User: The target is the divalent-cation tolerance protein CutA from Helicobacter: MLVLLQTTNNNKEELLNISNMLLEKRLIACAQIHKVKSAYIWLDEIIKEKEFLLNCKTDSKNLKKIYKIIRKKHSYNIPEFITIKLKNVSKPYKKWLLQSCKNKYAQRF

The starting binder is a nanobody: QVQLVESGGGLVQAGGSLRLACIASGRSISDFLMAWFRQAPGKEREFVAAIMWIDGITYYGESVKGRFTISRDNAKNTVYLQMNRLKPEDTAVYFCAALNGLKLNKYAPSSYQFWGQGTQVTVSS

The predicted pose of the binder on its target:
Amino acid sequence: MLVLLQTTNNNKEELLNISNMLLEKRLIACAQIHKVKSAYIWLDEIIKEKEFLLNCKTDSKNLKKIYKIIRKKHSYNIPEFITIKLKNVSKPYKKWLLQSCKNKYAQRF
Amino acid sequence: QVQLVESGGGLVQAGGSLRLACIASGRSISDFLMAWFRQAPGKEREFVAAIMWIDGITYYGESVKGRFTISRDNAKNTVYLQMNRLKPEDTAVYFCAALNGLKLNKYAPSSYQFWGQGTQVTVSS
Repeated sequence: MLVLLQTTNNNKEELLNISNMLLEKRLIACAQIHKVKSAYIWLDEIIKEKEFLLNCKTDSKNLKKIYKIIRKKHSYNIPEFITIKLKNVSKPYKKWLLQSCKNKYAQRF
Repeated sequence: QVQLVESGGGLVQAGGSLRLACIASGRSISDFLMAWFRQAPGKEREFVAAIMWIDGITYYGESVKGRFTISRDNAKNTVYLQMNRLKPEDTAVYFCAALNGLKLNKYAPSSYQFWGQGTQVTVSS
């Protein structure tokens, strides 16, 4: 099952390092990072801050291994780790995605 | 508002062991990420270990991984640091700290709101 995984951090370089590690291990197929403005409730107050959002496309089979890495490498006390199920993915993109998240030797360069 | 008091420091020969304790009062340690930091003379505070309140997952600094064990006893409101196979470079003041917050850096001293007074650990060669 294909998913979009999301996490945030106020440190862009940390997200770049995490995404590079996940790509090198073939745990994700791609990563996108962009700026966001965050708002959330903490101790009955609305907290506002600027962050970066990391979006990763992957196979749900990899999520346990990805979470182990994010828990250690992500500096936040409670890092965001949420997934969105991908309902429709075009056939060529789906094939590429699944091949990129599996076996290095199945994808000849 | 939580008060943290460390104990168990002292002088020990290289290869020895010590067990540090951090007794909390005022609030439950189950409300916090509990951590140990250390500071050698002339150096900045260094992350040693932390333990999560929710799932009990532990984190260790690379220099202590495999030698130190952080644990907690919620009933006694106490966090422990078991230090084995001590080396002279482990000589430092060890601080207990507590962090309450979602998006704070668990490895950075600046993220922690509550600190103990510290306990000296000296490892002789």

Where do they meet?

Advisor: The site centres on a target loop running from H74 to I78, with helix residues R71 and K72 and strand residues Y40, W42, E49 and E51 nearby. The nanobody's CDR3 follows that loop, making hydrogen bonds largely to its backbone, while CDR1 reaches target N77 and CDR2 reaches target R71. Numbering is sequential along each chain and follows no antibody scheme. Every structure and outcome here comes from computation, with no laboratory measurement behind it.

User: What does K106Q do in the binder's CDR3?

Advisor: It is predicted to weaken binding greatly. K106 hydrogen-bonds to the backbone of target R71, H74 and Y76, and its own backbone pairs with S75. With glutamine, the model cannot place the binder reliably. A shorter, neutral side chain may be a poor replacement for a positive charge among backbone carbonyls.

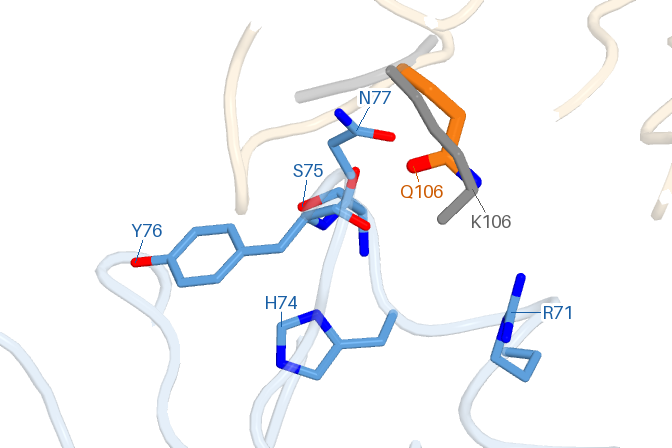
K106Q is overlaid on the parent's pose near target R71 and H74 to N77, with the old side chain gray, the new one orange and target residues blue. These views use one predicted model apiece and draw its polar contacts as dashes; a bond that most other predictions lack is treated as absent in the text.

User: And L102A, in the same loop?

Advisor: This candidate is predicted to bind more tightly and becomes the parent sequence. Alanine gives up leucine's contact with target W42 but still touches I78 and keeps the backbone bonds to N77 and I78. Binder N100 gains a backbone hydrogen bond to W42, while binder K103 loses its salt bridge to E49. The smaller residue may let the loop settle more comfortably.

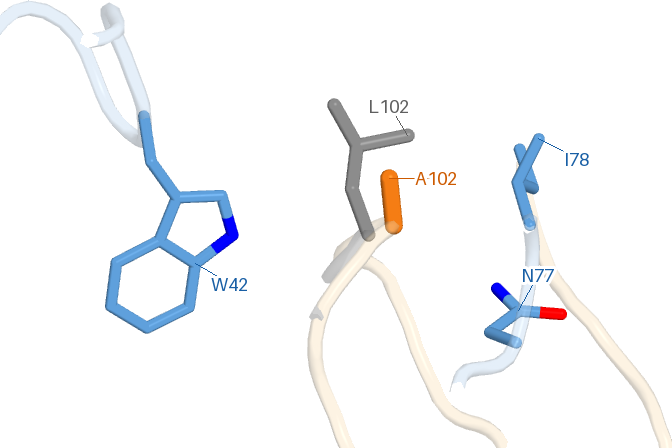
L102A is shown with target W42, N77 and I78.

User: What about D55F in CDR2, with A102I and N105T in CDR3?

Advisor: By the model, that combination is far less likely to bind. In the parent sequence, D55 forms a salt bridge with target R71, A102 rests against I78 and N105 against S75. The candidate has no dependable placement, so the loss cannot be traced to any one substitution.

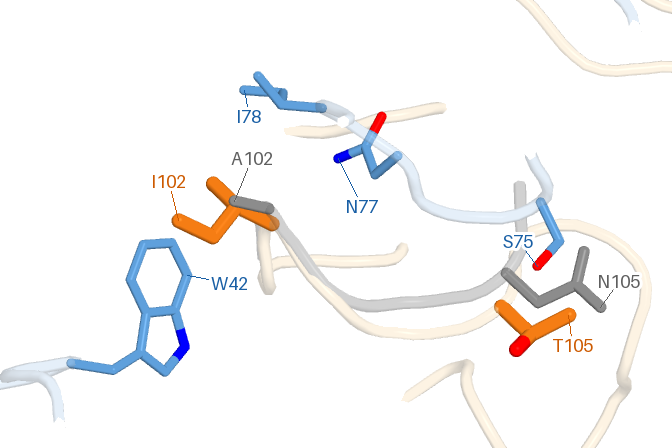
A102I and N105T appear with target W42, S75, N77 and I78.

User: How do Y59D, L99D and G101K fare together?

Advisor: They underperform badly in silico, leaving the binding arrangement uncertain. Binder Y59 in CDR2 ordinarily lies against target R71 and hydrogen-bonds to it, while L99 and the backbone of G101 in CDR3 meet N77. Putting charges into these close contacts could be costly, as could replacing a flexible glycine, but the effects are not separated.

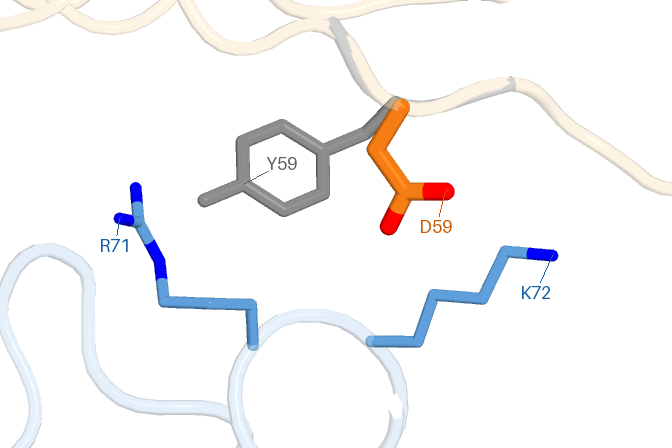
Y59D is superimposed on the parent's pose beside target R71 and K72.

User: What happens with K106S?

Advisor: Predicted binding is much weaker, and no convincing complex emerges. Serine can form hydrogen bonds, but it is uncharged and probably too short to reach the target backbone at R71, H74 and Y76 as lysine does.

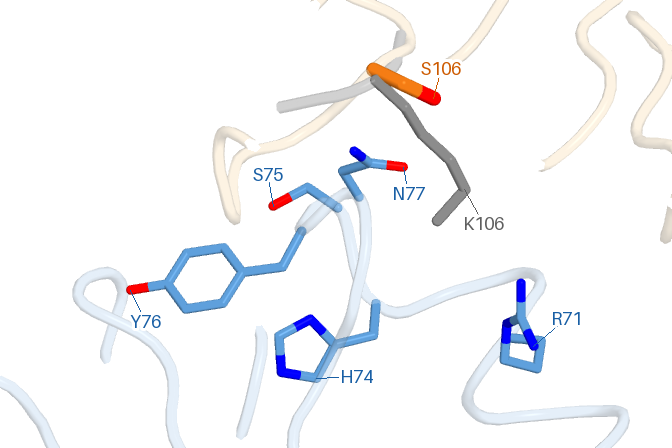
K106S is overlaid on the parent's pose with target R71 and H74 to N77.

User: Suppose CDR3 takes L104G, N105S and K106R.

Advisor: The candidate is predicted to bind far more weakly. G104 keeps the backbone bond to target N77, but S105 only grazes S75 and Y76. R106 holds the backbone of H74 and Y76 without reaching R71, and binder Y107 and N100 lose their hydrogen bonds to K72 and W42. Glycine may loosen the loop, though no single substitution can be blamed.

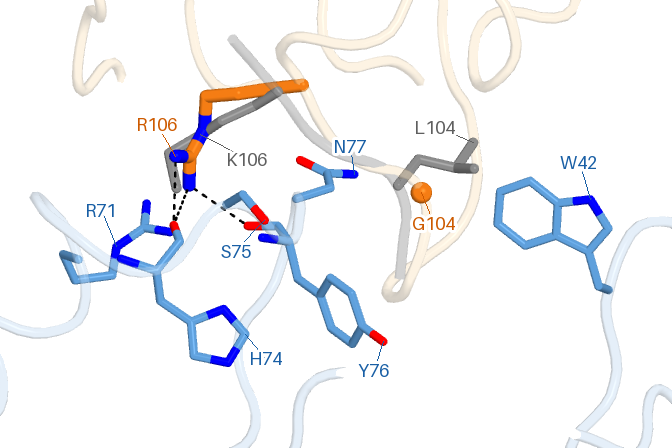
K106R and L104G are drawn with target W42, R71 and H74 to N77.

User: And K106Y alone?

Advisor: Tyrosine makes binding much less likely, by the model. Lysine's bonds to the target loop give way to no trustworthy arrangement. Like glutamine and serine, tyrosine lacks a positive charge, which suggests that hydrogen bonding ability alone is insufficient here.

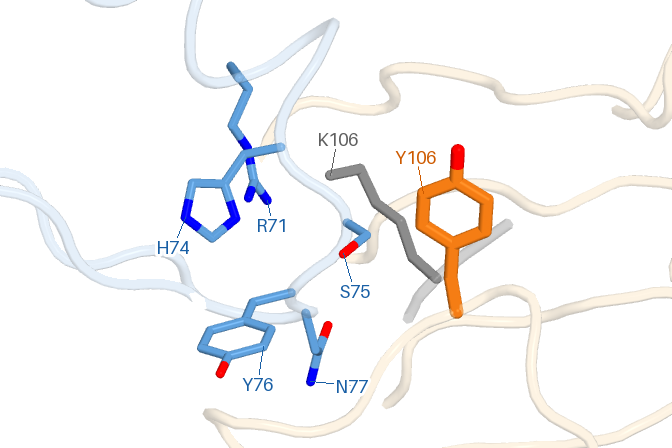
K106Y is shown beside target R71 and H74 to N77.

User: What comes of I57D, N105R and Y107D?

Advisor: This set underperforms in silico. D57 in CDR2 adds a salt bridge to the existing contact with target R71, and R105 hydrogen-bonds to N9, N10 and S75 and pairs with E14. However, D107 loses tyrosine's hold on target K72, and binder K106 lets go of the R71 backbone. The new polar contacts apparently do not repay the losses.

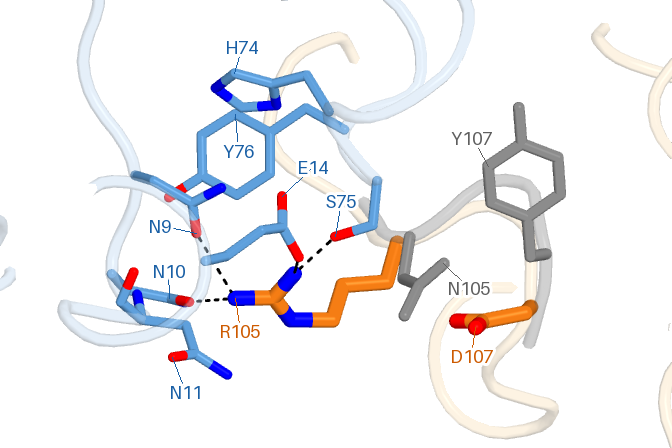
N105R and Y107D appear with target N9 to N11, E14 and H74 to Y76.

User: How does L33H in CDR1 do?

Advisor: It is predicted to weaken binding sharply. Histidine keeps leucine's contact with target N77 and adds a hydrogen bond. Elsewhere, binder N100 loses its bond to W42, while binder W53 gains contact with I78 and K103 with E49. These contacts do not explain so large a drop.

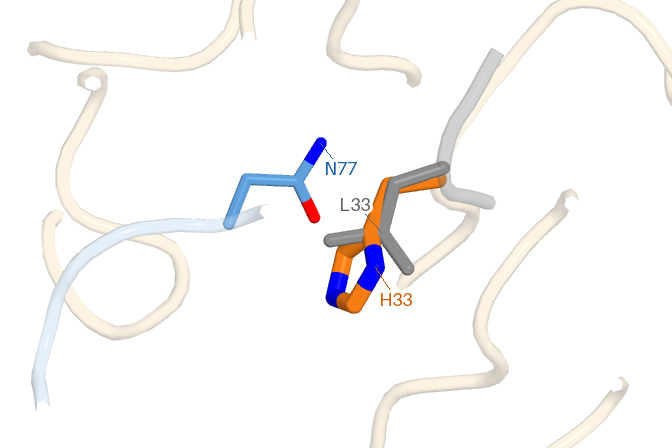
L33H is shown next to target N77.

User: What about D55N in CDR2?

Advisor: Predicted binding is essentially unchanged, and the parent sequence stays. The salt bridge to target R71 disappears, as does the contact between binder M52 and target I78, so that charge pair seems to contribute little.

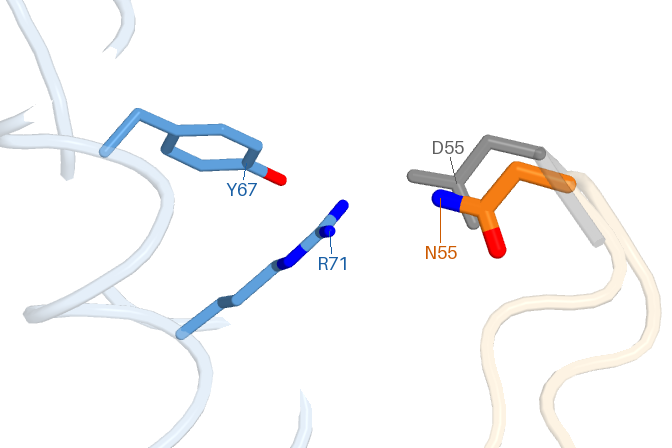
D55N is drawn with target Y67 and R71.

User: And L99D by itself?

Advisor: The model makes it far less likely to bind. Leucine sits against target N77, whereas aspartate hardly reaches it. Binder M52 and L104 pick up contact with N77, but N100 loses its bond to W42. Replacing a nonpolar contact with a charge that prefers water is a plausible cause.

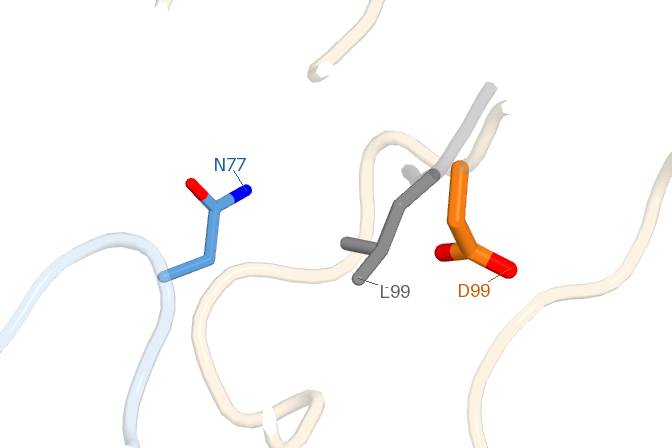
L99D appears beside target N77.

User: What does K103V do in CDR3?

Advisor: It underperforms severely in silico, with no reliable docking. K103 lies along target Y40, E51 and Y76 and forms a salt bridge with E51. Short, branched valine presumably supplies neither the reach past the aromatic rings nor the charge that suits the glutamate.

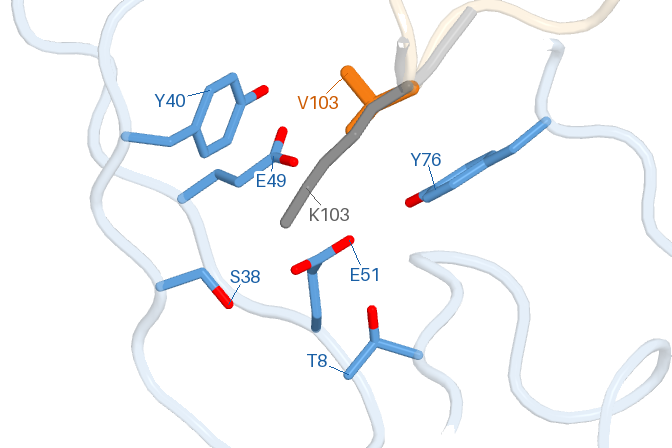
K103V is shown with target T8, S38, Y40, E49, E51 and Y76.

User: How about M52Q in CDR2?

Advisor: This substitution is predicted to strengthen binding, and it joins L102A in the parent sequence. Methionine leans on target I78, while glutamine hydrogen-bonds to both the backbone and the side chain of N77. An amide can donate and accept hydrogen bonds, which likely suits this polar spot.

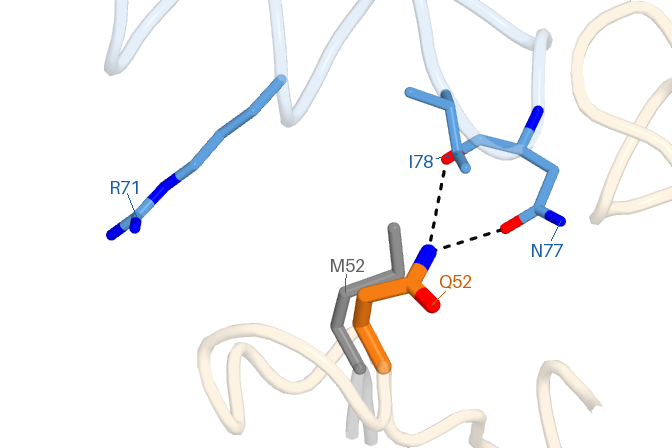
M52Q is drawn with target R71, N77 and I78.

User: What if L33A, A102F and K103R are combined?

Advisor: The candidate is predicted to bind more weakly. A33 retains little of leucine's contact with target N77. F102 makes the same contacts as alanine despite its bulk, and R103 stays against Y40 and Y76 while pairing with E49 as well as E51. Thinner packing around N77 could be responsible, but nothing isolates it.

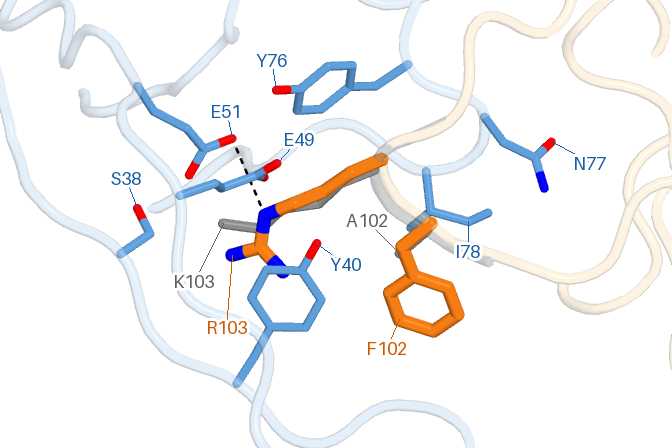
K103R and A102F appear with target S38, Y40, E49, E51 and Y76 to I78.

User: And G101N, K106D and Y107W, all in CDR3?

Advisor: Binding becomes much less likely, by the model, which settles on no clear complex. In the parent sequence, G101 bonds to target N77, K106 to the backbone from H74 to Y76, and Y107 to the backbone of K72. Aspartate facing carbonyl oxygens should be unfavorable, though the other substitutions may also contribute.

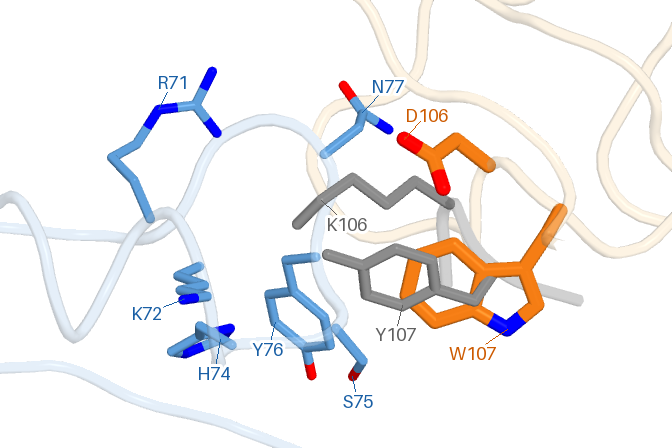
K106D and Y107W are shown with target R71, K72 and H74 to N77.

User: What is the result of Q52R, I54M and K106R?

Advisor: Together they outperform the parent sequence in silico, and all are carried forward. R52 keeps the bond to the backbone of target N77 but loses the one to its side chain, and M54, like isoleucine, only brushes I78. R106 preserves lysine's bonds and also rests against S75. Binder K103 gains a hydrogen bond to T8 and Q113 meets W42, while Y107 loses its bond to K72. The credit cannot be divided, but arginine is evidently acceptable at 106 in this setting.

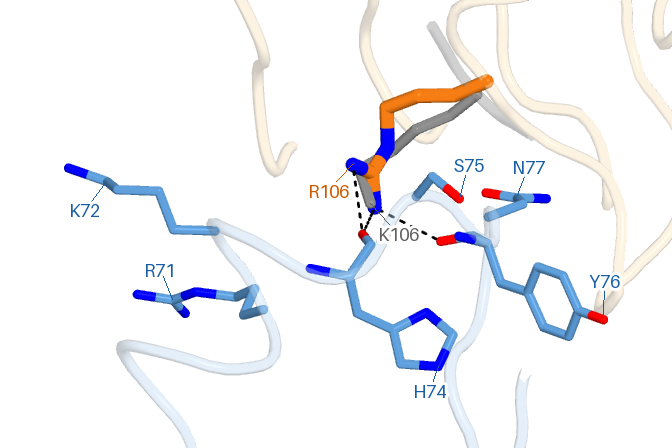
K106R is drawn with target R71, K72 and H74 to N77.

User: How do N100L, K103R and R106K compare?

Advisor: They perform about equally in silico, so the parent sequence is kept. L100 retains the hydrogen bond to target W42, which uses the binder's backbone. R103 loses the bond to T8 but keeps Y40, Y76 and the E51 salt bridge, and K106 still holds the backbone from H74 to Y76. Lysine and arginine look broadly interchangeable here, unless opposing effects cancel.

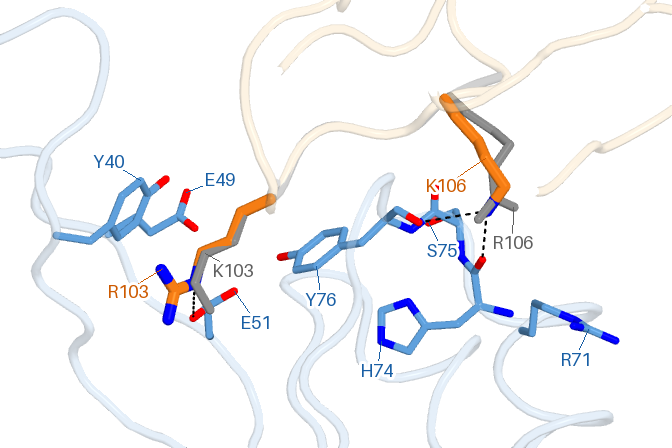
K103R and R106K appear with target Y40, E49, E51, R71 and H74 to Y76.

User: Which design comes out best, and what does this target want from a binder?

Advisor: The best design carries M52R, I54M, L102A and K106R relative to the start: QVQLVESGGGLVQAGGSLRLACIASGRSISDFLMAWFRQAPGKEREFVAAIRWMDGITYYGESVKGRFTISRDNAKNTVYLQMNRLKPEDTAVYFCAALNGAKLNRYAPSSYQFWGQGTQVTVSS

It is predicted to bind far more tightly than the starting nanobody, although confidence in its modelled interface is only moderate.

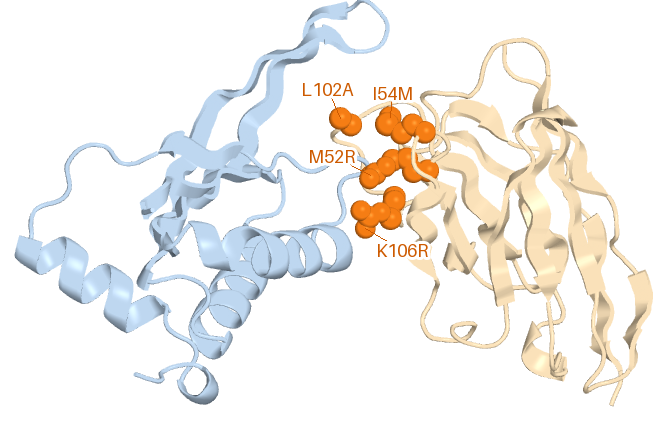
The whole final complex has the target in pale blue and the binder in pale orange, with side chains that differ from the start as orange spheres.

The predictions favor a CDR3 whose backbone, at 101, 102, 104 and 106, bonds to the target loop around S75, N77 and I78, anchored by long, positive side chains. Lysine or arginine at binder 106 addresses the backbone of target H74 and Y76, and the same kind of residue at 103 runs past Y40 and Y76 to E51.

Around target N77, they favor leucine at binder 33 and 99 and a hydrogen bond donor at 52, where only glutamine's benefit is seen in isolation. Alanine is preferred to leucine at 102. Keeping binder Y59, G101, L104 and Y107 is prudent, although that evidence comes only from combined substitutions, while the charge at 55 appears dispensable.

The predictions argue against neutral residues at 106, valine at 103, aspartate at 99 and histidine at 33. Extra hydrogen bonds or salt bridges do not by themselves bring tighter predicted binding.